# Side-chain changes in a minibinder against a DUF4351 domain

The surface covered by the binder was a helical face of a DUF4351 domain-containing protein from Oscillatoriales. Hydrophobic side chains ran along it, bordered by arginines in one region and acidic residues in another. The binder, 90 residues long, met this face with its first and third helices.

Target sequence: MEESSFYQEIFEKGVQRGFQRGFQQGLQQALQRETSIILRLVRRRVGELEPTTEERIRALSITQWEDLAEALLDFSSPADLTAWLDNVN

Starting binder: SIEAVQLDIEIRFLYLEIYELLIQLKIAKDKGGSMPEKERREKLEIAEEKYDAAVDVYKQLKKTDASKELIELLKEMLKRARKRIDELAQ

Folding the sequences together gives this model.
């Protein structure tokens, strides 16, 4: 067994774990930012949200947020949002 | 990979930022063109810049280990954004 190979393996595993934790924190912050953006878009299009409607939007997946942003362009009223959310489930 | 995830997230941010501009343009259009033409052109230019950036990031993502399913999803998202920018530029 090569000592450099053993130390290289331990180093790579340690770096990967540390980077993974920093990455997880960065990912959470990015998702929070994206959540804030989608809620802002929805409010801009349909106005103030009921807390339960806001929670339904927060529970969507990232892809569903992008689908919602696309659908918002064609909404005419707050009822369109409720209908869209009812069909996602 | 971590690189593929970072690029994926960046494209999704750019996508939402494009739609923030498009929604503002759509609202103004629905109100009979209430937005000053200079502001309208500036927002369209920014949307184009963000779309071009998203395409550049997408090209980088295709060089990673990103799944074929993710690549196709993001490709379809960019196609939709392109169509909507074109519609609101008219």
């Amino acid at each position: 067994m090569e000592e450099s190979s053993f130390y290289q393996e331990i180093f790579e595993k340690g770096v990967q774990r540390g980077f993974q934790r920093g990455f997880q924190q960065g990912l959470q912050q990015a998702l929070q930012r994206e959540t804030s953006i989608i809620l802002r878009l929805v409010r801009r299009r349909v106005g103030e949200l009921e807390p339960t409607t806001e929670e339904r939007i927060r529970a969507l997946s990232i892809t569903q947020w992008e689908d919602l942003a696309e659908a918002l362009l064609d909404f005419s009223s707050p009822a369109d949002l409720t209908a869209w959310l009812d069909n996602v489930n | 990979s971590i690189e593929a995830v970072q690029l994926d997230i960046e494209i999704r941010f750019l996508y939402l930022e494009i739609y923030e501009l498009l929604i503002q343009l759509k609202i103004a259009k629905d109100k009979g063109g209430s937005m000053p033409e200079k502001e309208r052109r500036e927002k369209l230019e920014i949307a184009e810049e963000k779309y071009d950036a998203a395409v550049d990031v997408y090209k980088q993502l295709k060089k990673t280990d990103a799944s074929k399913e993710l690549i196709e999803l993001l490709k379809e998202m960019l196609k939709r954004a392109r169509k909507r920018i074109d519609e609101l530029a008219q």

Nothing was tested at the bench, and all structures and binding outcomes came from computation. Each variant was built on, and compared with, the best design so far, called the incumbent.

## Arginine 12 to phenylalanine

With arginine 12 changed to phenylalanine in the binder, predicted affinity fell. On the first helix, Arg12 had formed a hydrogen bond with target Thr63 and a salt bridge with Glu66. The ring lay against target Glu34, Ile62, Trp65 and Glu66, but this apparently did not repay the lost polar bonds.

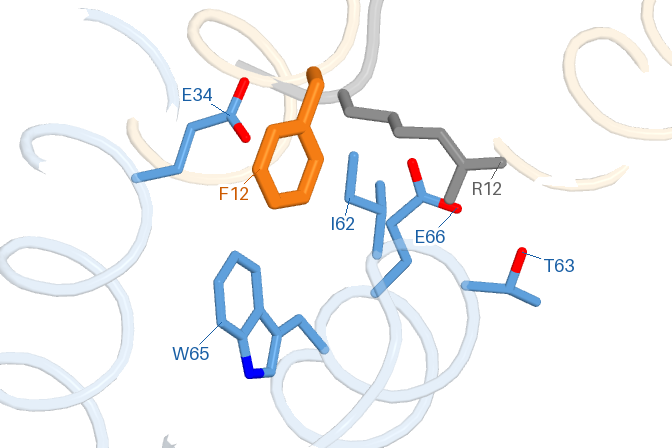
Arginine 12 to phenylalanine near target Glu34, Ile62, Thr63, Trp65 and Glu66, with the old side chain gray, the new one orange and target residues blue. Each close-up shows one of several predicted models, with close polar atoms joined by dashes; the text goes by what most predictions agree on, which may be fewer bonds.

## Arginine 80 to methionine

Next came arginine 80 to methionine, which left modelled binding about the same. This third-helix position lost its salt bridge to target Asp67 but still rested on Glu70, suggesting that the bridge was dispensable. Arg80 was retained.

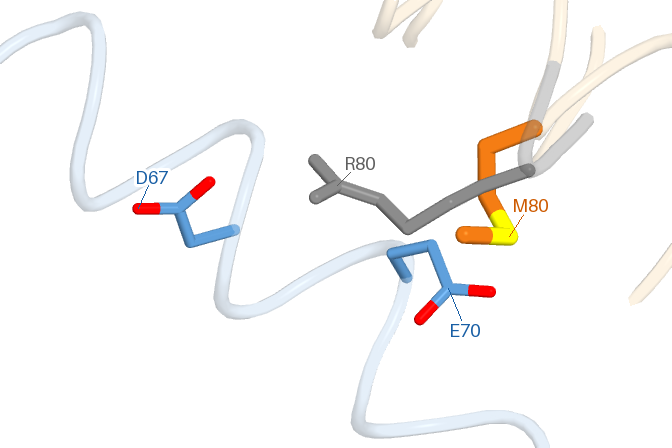
Arginine 80 to methionine, with target Asp67 and Glu70.

## Glutamate 20 to aspartate

Tighter binding was computed for glutamate 20 to aspartate, and this variant became the incumbent. Both acids, midway along the first helix, paired with target Arg40 and Arg44 and touched Leu41. The contacts therefore did not explain the gain, though a shorter side chain may lose less freedom on binding.

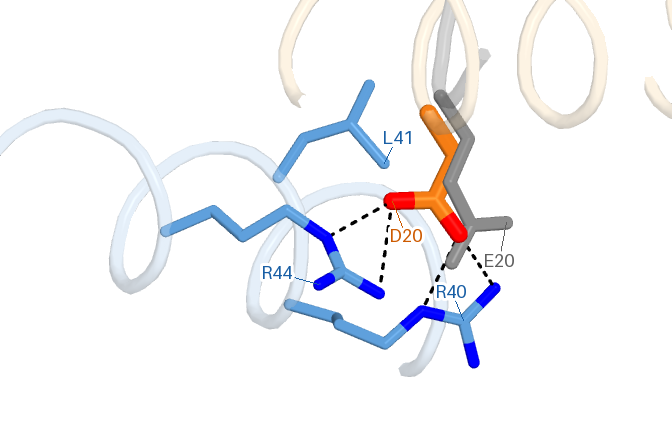
Glutamate 20 to aspartate, with target Arg40, Leu41 and Arg44.

## Aspartate 20 to tryptophan

For the aspartate 20 to tryptophan variant, predicted binding weakened. The indole lay against target Arg40, Leu41 and Arg44 without forming salt bridges, and binder Ile23 and Gln24 lost contact with Arg44. Charge seemed to serve this site better than bulk.

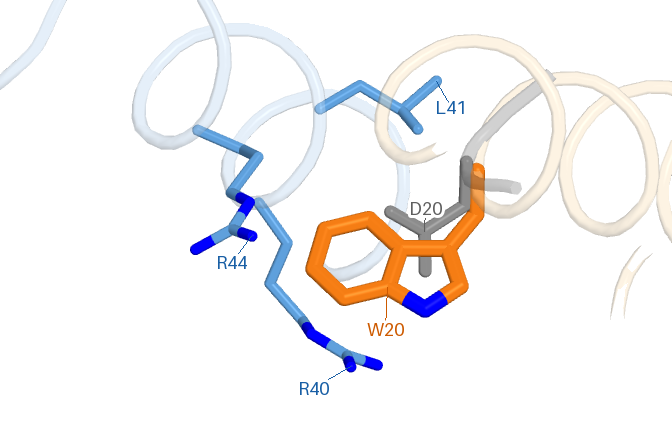
Aspartate 20 to tryptophan, with target Arg40, Leu41 and Arg44.

## Isoleucine 2 to glutamine and tyrosine 15 to methionine

Once isoleucine 2 became glutamine and tyrosine 15 became methionine, expected affinity was higher, and both changes were carried forward. At the binder's tip, Gln2 kept target Phe23 but lost Phe19, while binder Gln6 also reached Phe23. Met15 only grazed target Glu66, on which the tyrosine had rested. Binder Arg12 and Tyr19 lost polar bonds to Glu66 and Glu70, respectively. These shifts offered no clear explanation, and neither change could be credited alone.

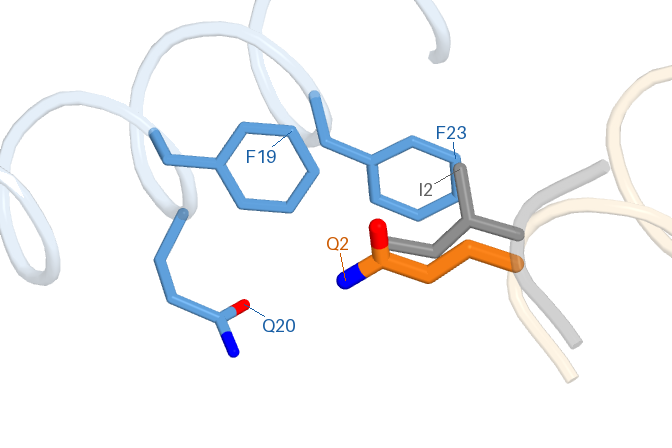
Isoleucine 2 to glutamine, with target Phe19, Gln20 and Phe23.

## Leucine 16 to glutamate

Modelling leucine 16 to glutamate suggested much poorer binding. Leu16, on the first helix, had fitted against target Glu34, Ile37 and Glu66. Glutamate kept these neighbors but placed a negative charge close to both acids, so repulsion and the cost of burying a carboxylate were the likely causes.

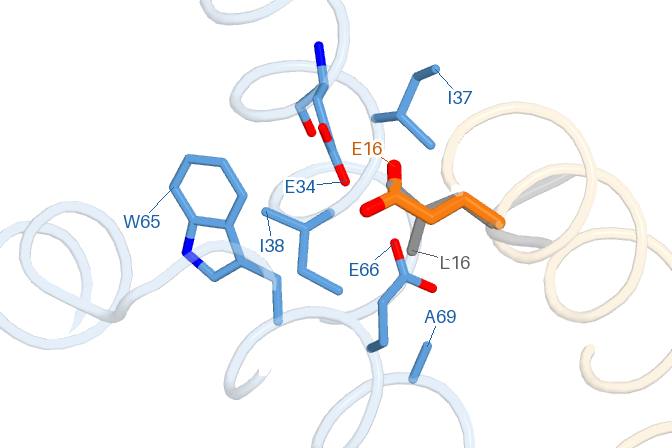
Leucine 16 to glutamate, with target Glu34, Ile37, Ile38, Trp65, Glu66 and Ala69.

## Isoleucine 27 to aspartate and arginine 84 to leucine

When the binder carried isoleucine 27 to aspartate and arginine 84 to leucine, predicted affinity fell steeply. Ile27 had leaned on target Arg44 and Arg45, while Arg84, late in the third helix, had bridged to Glu70 and Asp74. The variant could not be placed reliably on the target, leaving its contacts and each change's share of the loss unknown.

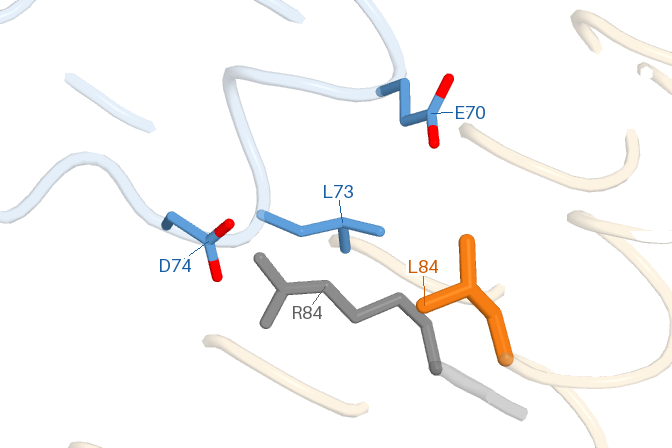
Arginine 84 to leucine, with target Glu70, Leu73 and Asp74.

## Arginine 84 to valine

Arginine 84 to valine, taken alone, worsened modelled binding. Valine still touched target Leu73 but could not pair with Glu70 or Asp74, and binder Arg80 lost its bridge to Asp67. This acidic patch appeared to need a long, positive side chain.

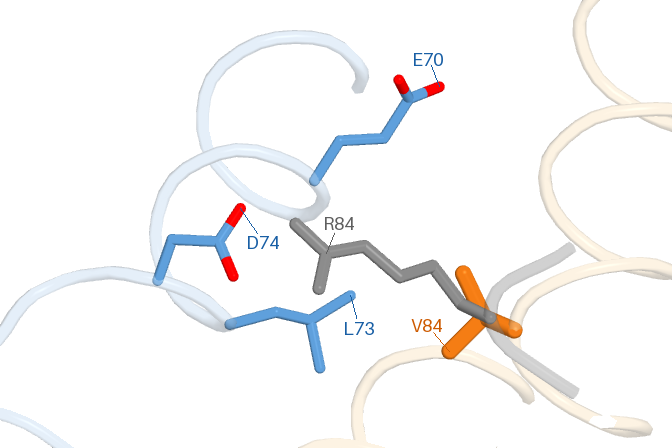
Arginine 84 to valine, with target Glu70, Leu73 and Asp74.

## Tyrosine 19 to phenylalanine and isoleucine 27 to aspartate

Weaker binding was computed for tyrosine 19 to phenylalanine combined with isoleucine 27 to aspartate. Phe19 of the binder preserved the ring's contacts with target Ala69, Glu70 and Leu73. Asp27 traded packing against target Arg44 and Arg45 for a salt bridge to Arg45. That trade may have been unfavorable, but the missing hydroxyl at position 19 could not be excluded as a cause.

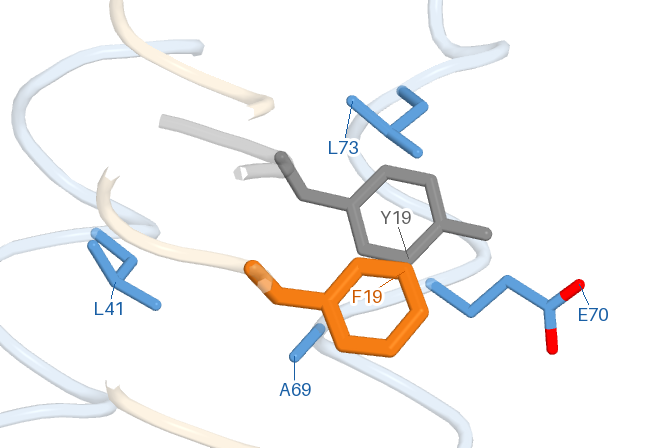
Tyrosine 19 to phenylalanine, with target Leu41, Ala69, Glu70 and Leu73.

## Leucine 74 to arginine

For the leucine 74 to arginine variant, predicted binding strengthened, making it the incumbent. Leu74, on the third helix, had made no lasting contact with the target, whereas arginine formed a salt bridge with Glu66. Binder Arg12 gave up its hydrogen bond to target Thr63 and paired with Glu34, and binder Ile9 moved from target Leu27 to Ala30. The gain plausibly came from giving both acids a positive partner.

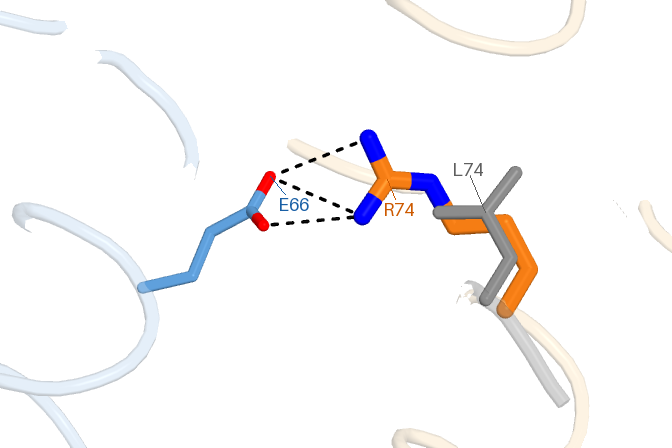
Leucine 74 to arginine, with target Glu66.

## Tyrosine 19 to methionine

Once tyrosine 19 became methionine, expected affinity was lower. The ring had spanned target Ala69, Glu70 and Leu73, but methionine reached only Ala69, and binder Arg80 again lost Asp67. A flexible chain seemed to cover this surface less well than a flat ring.

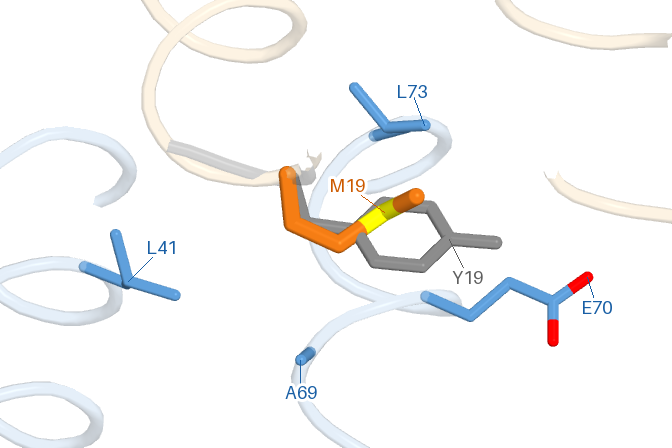
Tyrosine 19 to methionine, with target Leu41, Ala69, Glu70 and Leu73.

## Isoleucine 23 to tyrosine

Modelling isoleucine 23 to tyrosine suggested far poorer binding. Ile23, on the first helix, had nestled among target Leu41, Arg44, Arg45, Leu72 and Leu73. Tyrosine hydrogen-bonded to the backbone of the arginines but left the leucines, while binder Ile27 and Asp30 lost their target contacts. The ring was probably too large for the hollow.

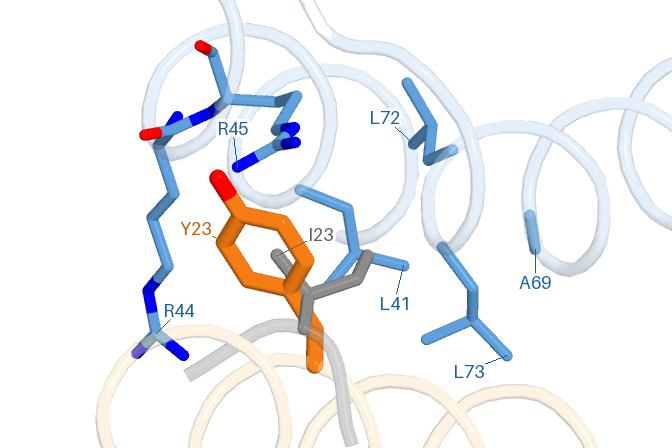
Isoleucine 23 to tyrosine, with target Leu41, Arg44, Arg45, Ala69, Leu72 and Leu73.

## Methionine 77 to serine

When the binder carried methionine 77 to serine, predicted affinity held roughly steady. Packing from the third helix against target Glu66 gave way to a hydrogen bond, and binder Met15 and Arg80 also engaged that glutamate, perhaps compensating for the smaller side chain. Met77 stayed.

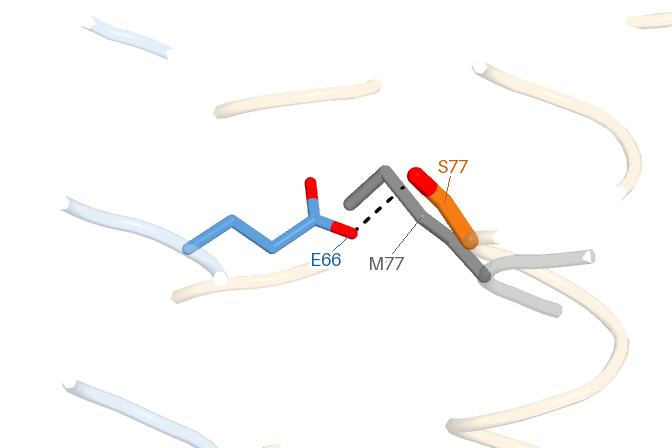
Methionine 77 to serine, with target Glu66.

## Glutamine 24 to glutamate

Glutamine 24 to glutamate made little difference to modelled binding and was not kept. Gln24 had rested against target Arg44, but glutamate only brushed it and formed no salt bridge. An opposite charge nearby was apparently not enough.

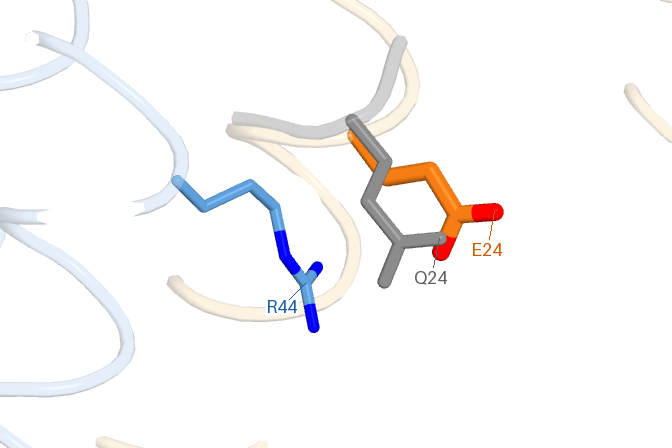
Glutamine 24 to glutamate, with target Arg44.

## Arginine 80 to asparagine and arginine 84 to methionine

Much weaker binding was computed for arginine 80 to asparagine together with arginine 84 to methionine. Asn80 hydrogen-bonded to target Glu70, and Met84 touched only Leu73. The arginines' salt bridges to target Asp67, Glu70 and Asp74 were gone, a likely cause, although this pair could not show which change mattered more.

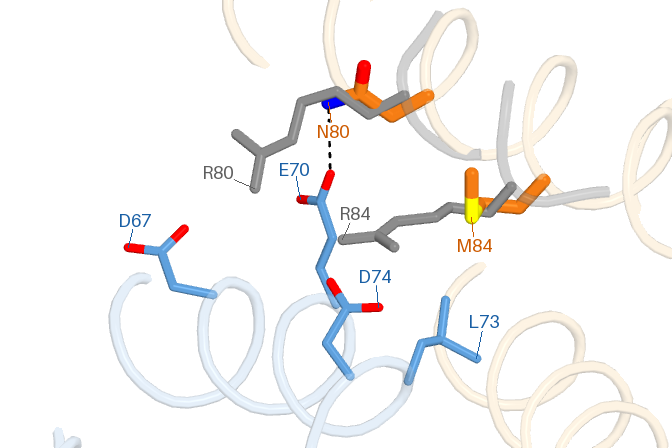
Arginine 80 to asparagine and arginine 84 to methionine, with target Asp67, Glu70, Leu73 and Asp74.

## Arginine 84 to methionine

For the single arginine 84 to methionine variant, predicted binding also weakened sharply. Like valine, methionine kept target Leu73 but lost Glu70 and Asp74, and binder Arg80 released Asp67. This change sufficed for a large loss without Asn80, and suggested that length could not substitute for charge.

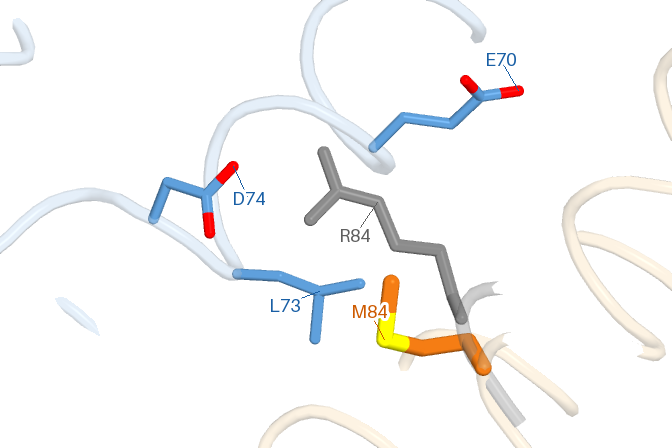
Arginine 84 to methionine, with target Glu70, Leu73 and Asp74.

## Arginine 12 to histidine and arginine 84 to methionine

Once arginine 12 became histidine and arginine 84 became methionine, expected affinity was far lower. His12 replaced the salt bridge to target Glu34 with hydrogen bonds to Glu34 and Glu66, and Met84 again touched only Leu73. Because Met84 alone had been so costly, the histidine's own effect remained unclear.

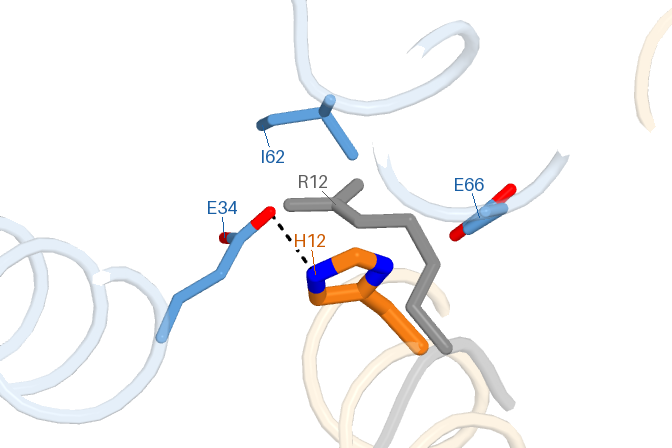
Arginine 12 to histidine, with target Glu34, Ile62 and Glu66.

## Isoleucine 23 to alanine and lysine 26 to tyrosine

Modelling isoleucine 23 to alanine with lysine 26 to tyrosine suggested much poorer binding. Ala23 vacated the hollow, making only marginal contact with target Leu73. Tyr26 lay on that leucine and removed a positive charge from beside target Arg45, but binder Arg80 and Arg84 lost bridges to Asp67 and Glu70, respectively. The emptied hollow was a plausible cause, though the changes were not tried separately.

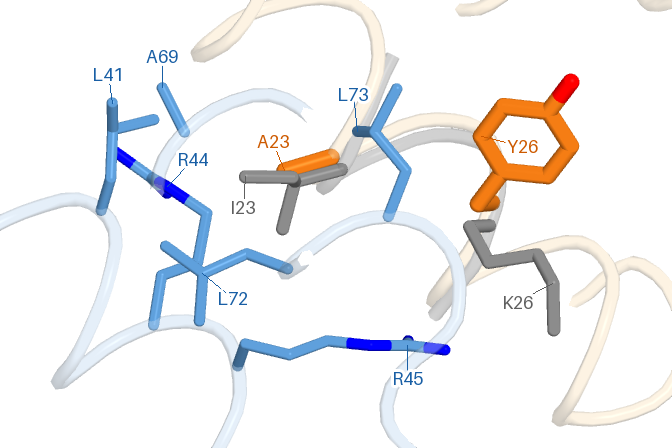
Isoleucine 23 to alanine and lysine 26 to tyrosine, with target Leu41, Arg44, Arg45, Ala69, Leu72 and Leu73.

## The resulting design

The best design overall carried isoleucine 2 to glutamine, tyrosine 15 to methionine, glutamate 20 to aspartate and leucine 74 to arginine. It was predicted to bind far better than the starting design, with a confidently modelled interface.

Final binder: SQEAVQLDIEIRFLMLEIYDLLIQLKIAKDKGGSMPEKERREKLEIAEEKYDAAVDVYKQLKKTDASKELIELRKEMLKRARKRIDELAQ

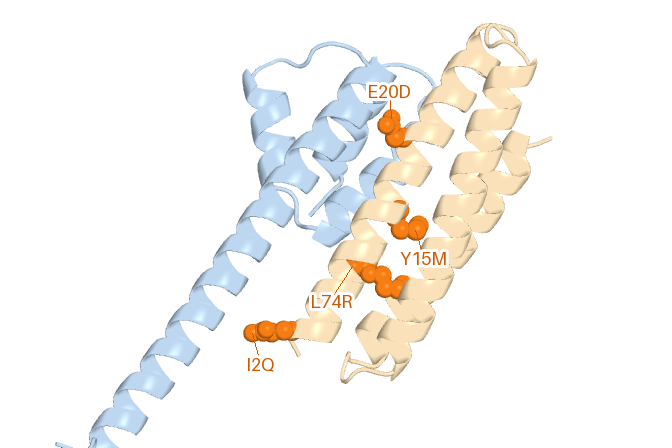
The final complex, with the target pale blue, the binder pale orange and side chains that differ from the start as orange spheres.

## What the target wanted from a binder

The predictions favored a hydrophobic center on the binder's first helix: leucine at 16 against target Ile37 and Ile38, tyrosine at 19 across Ala69, Glu70 and Leu73, and isoleucine at 23 among Leu41, Leu72 and Leu73. Around it they favored complementary charges, with aspartate at binder position 20 facing target Arg40 and Arg44, and arginines at 12, 74 and 84 facing Glu34, Glu66, and Glu70 with Asp74, respectively. Binder positions 24, 77 and 80 each tolerated the change tried there alone, and Gln2 and Met15 were supported only as a pair.

The predictions argued against an acid at binder position 16, a bulky ring at 12, 20 or 23, methionine at 19, and an uncharged residue at 84. Alanine at 23 and aspartate at 27 were also disfavored, though only in combination with other changes.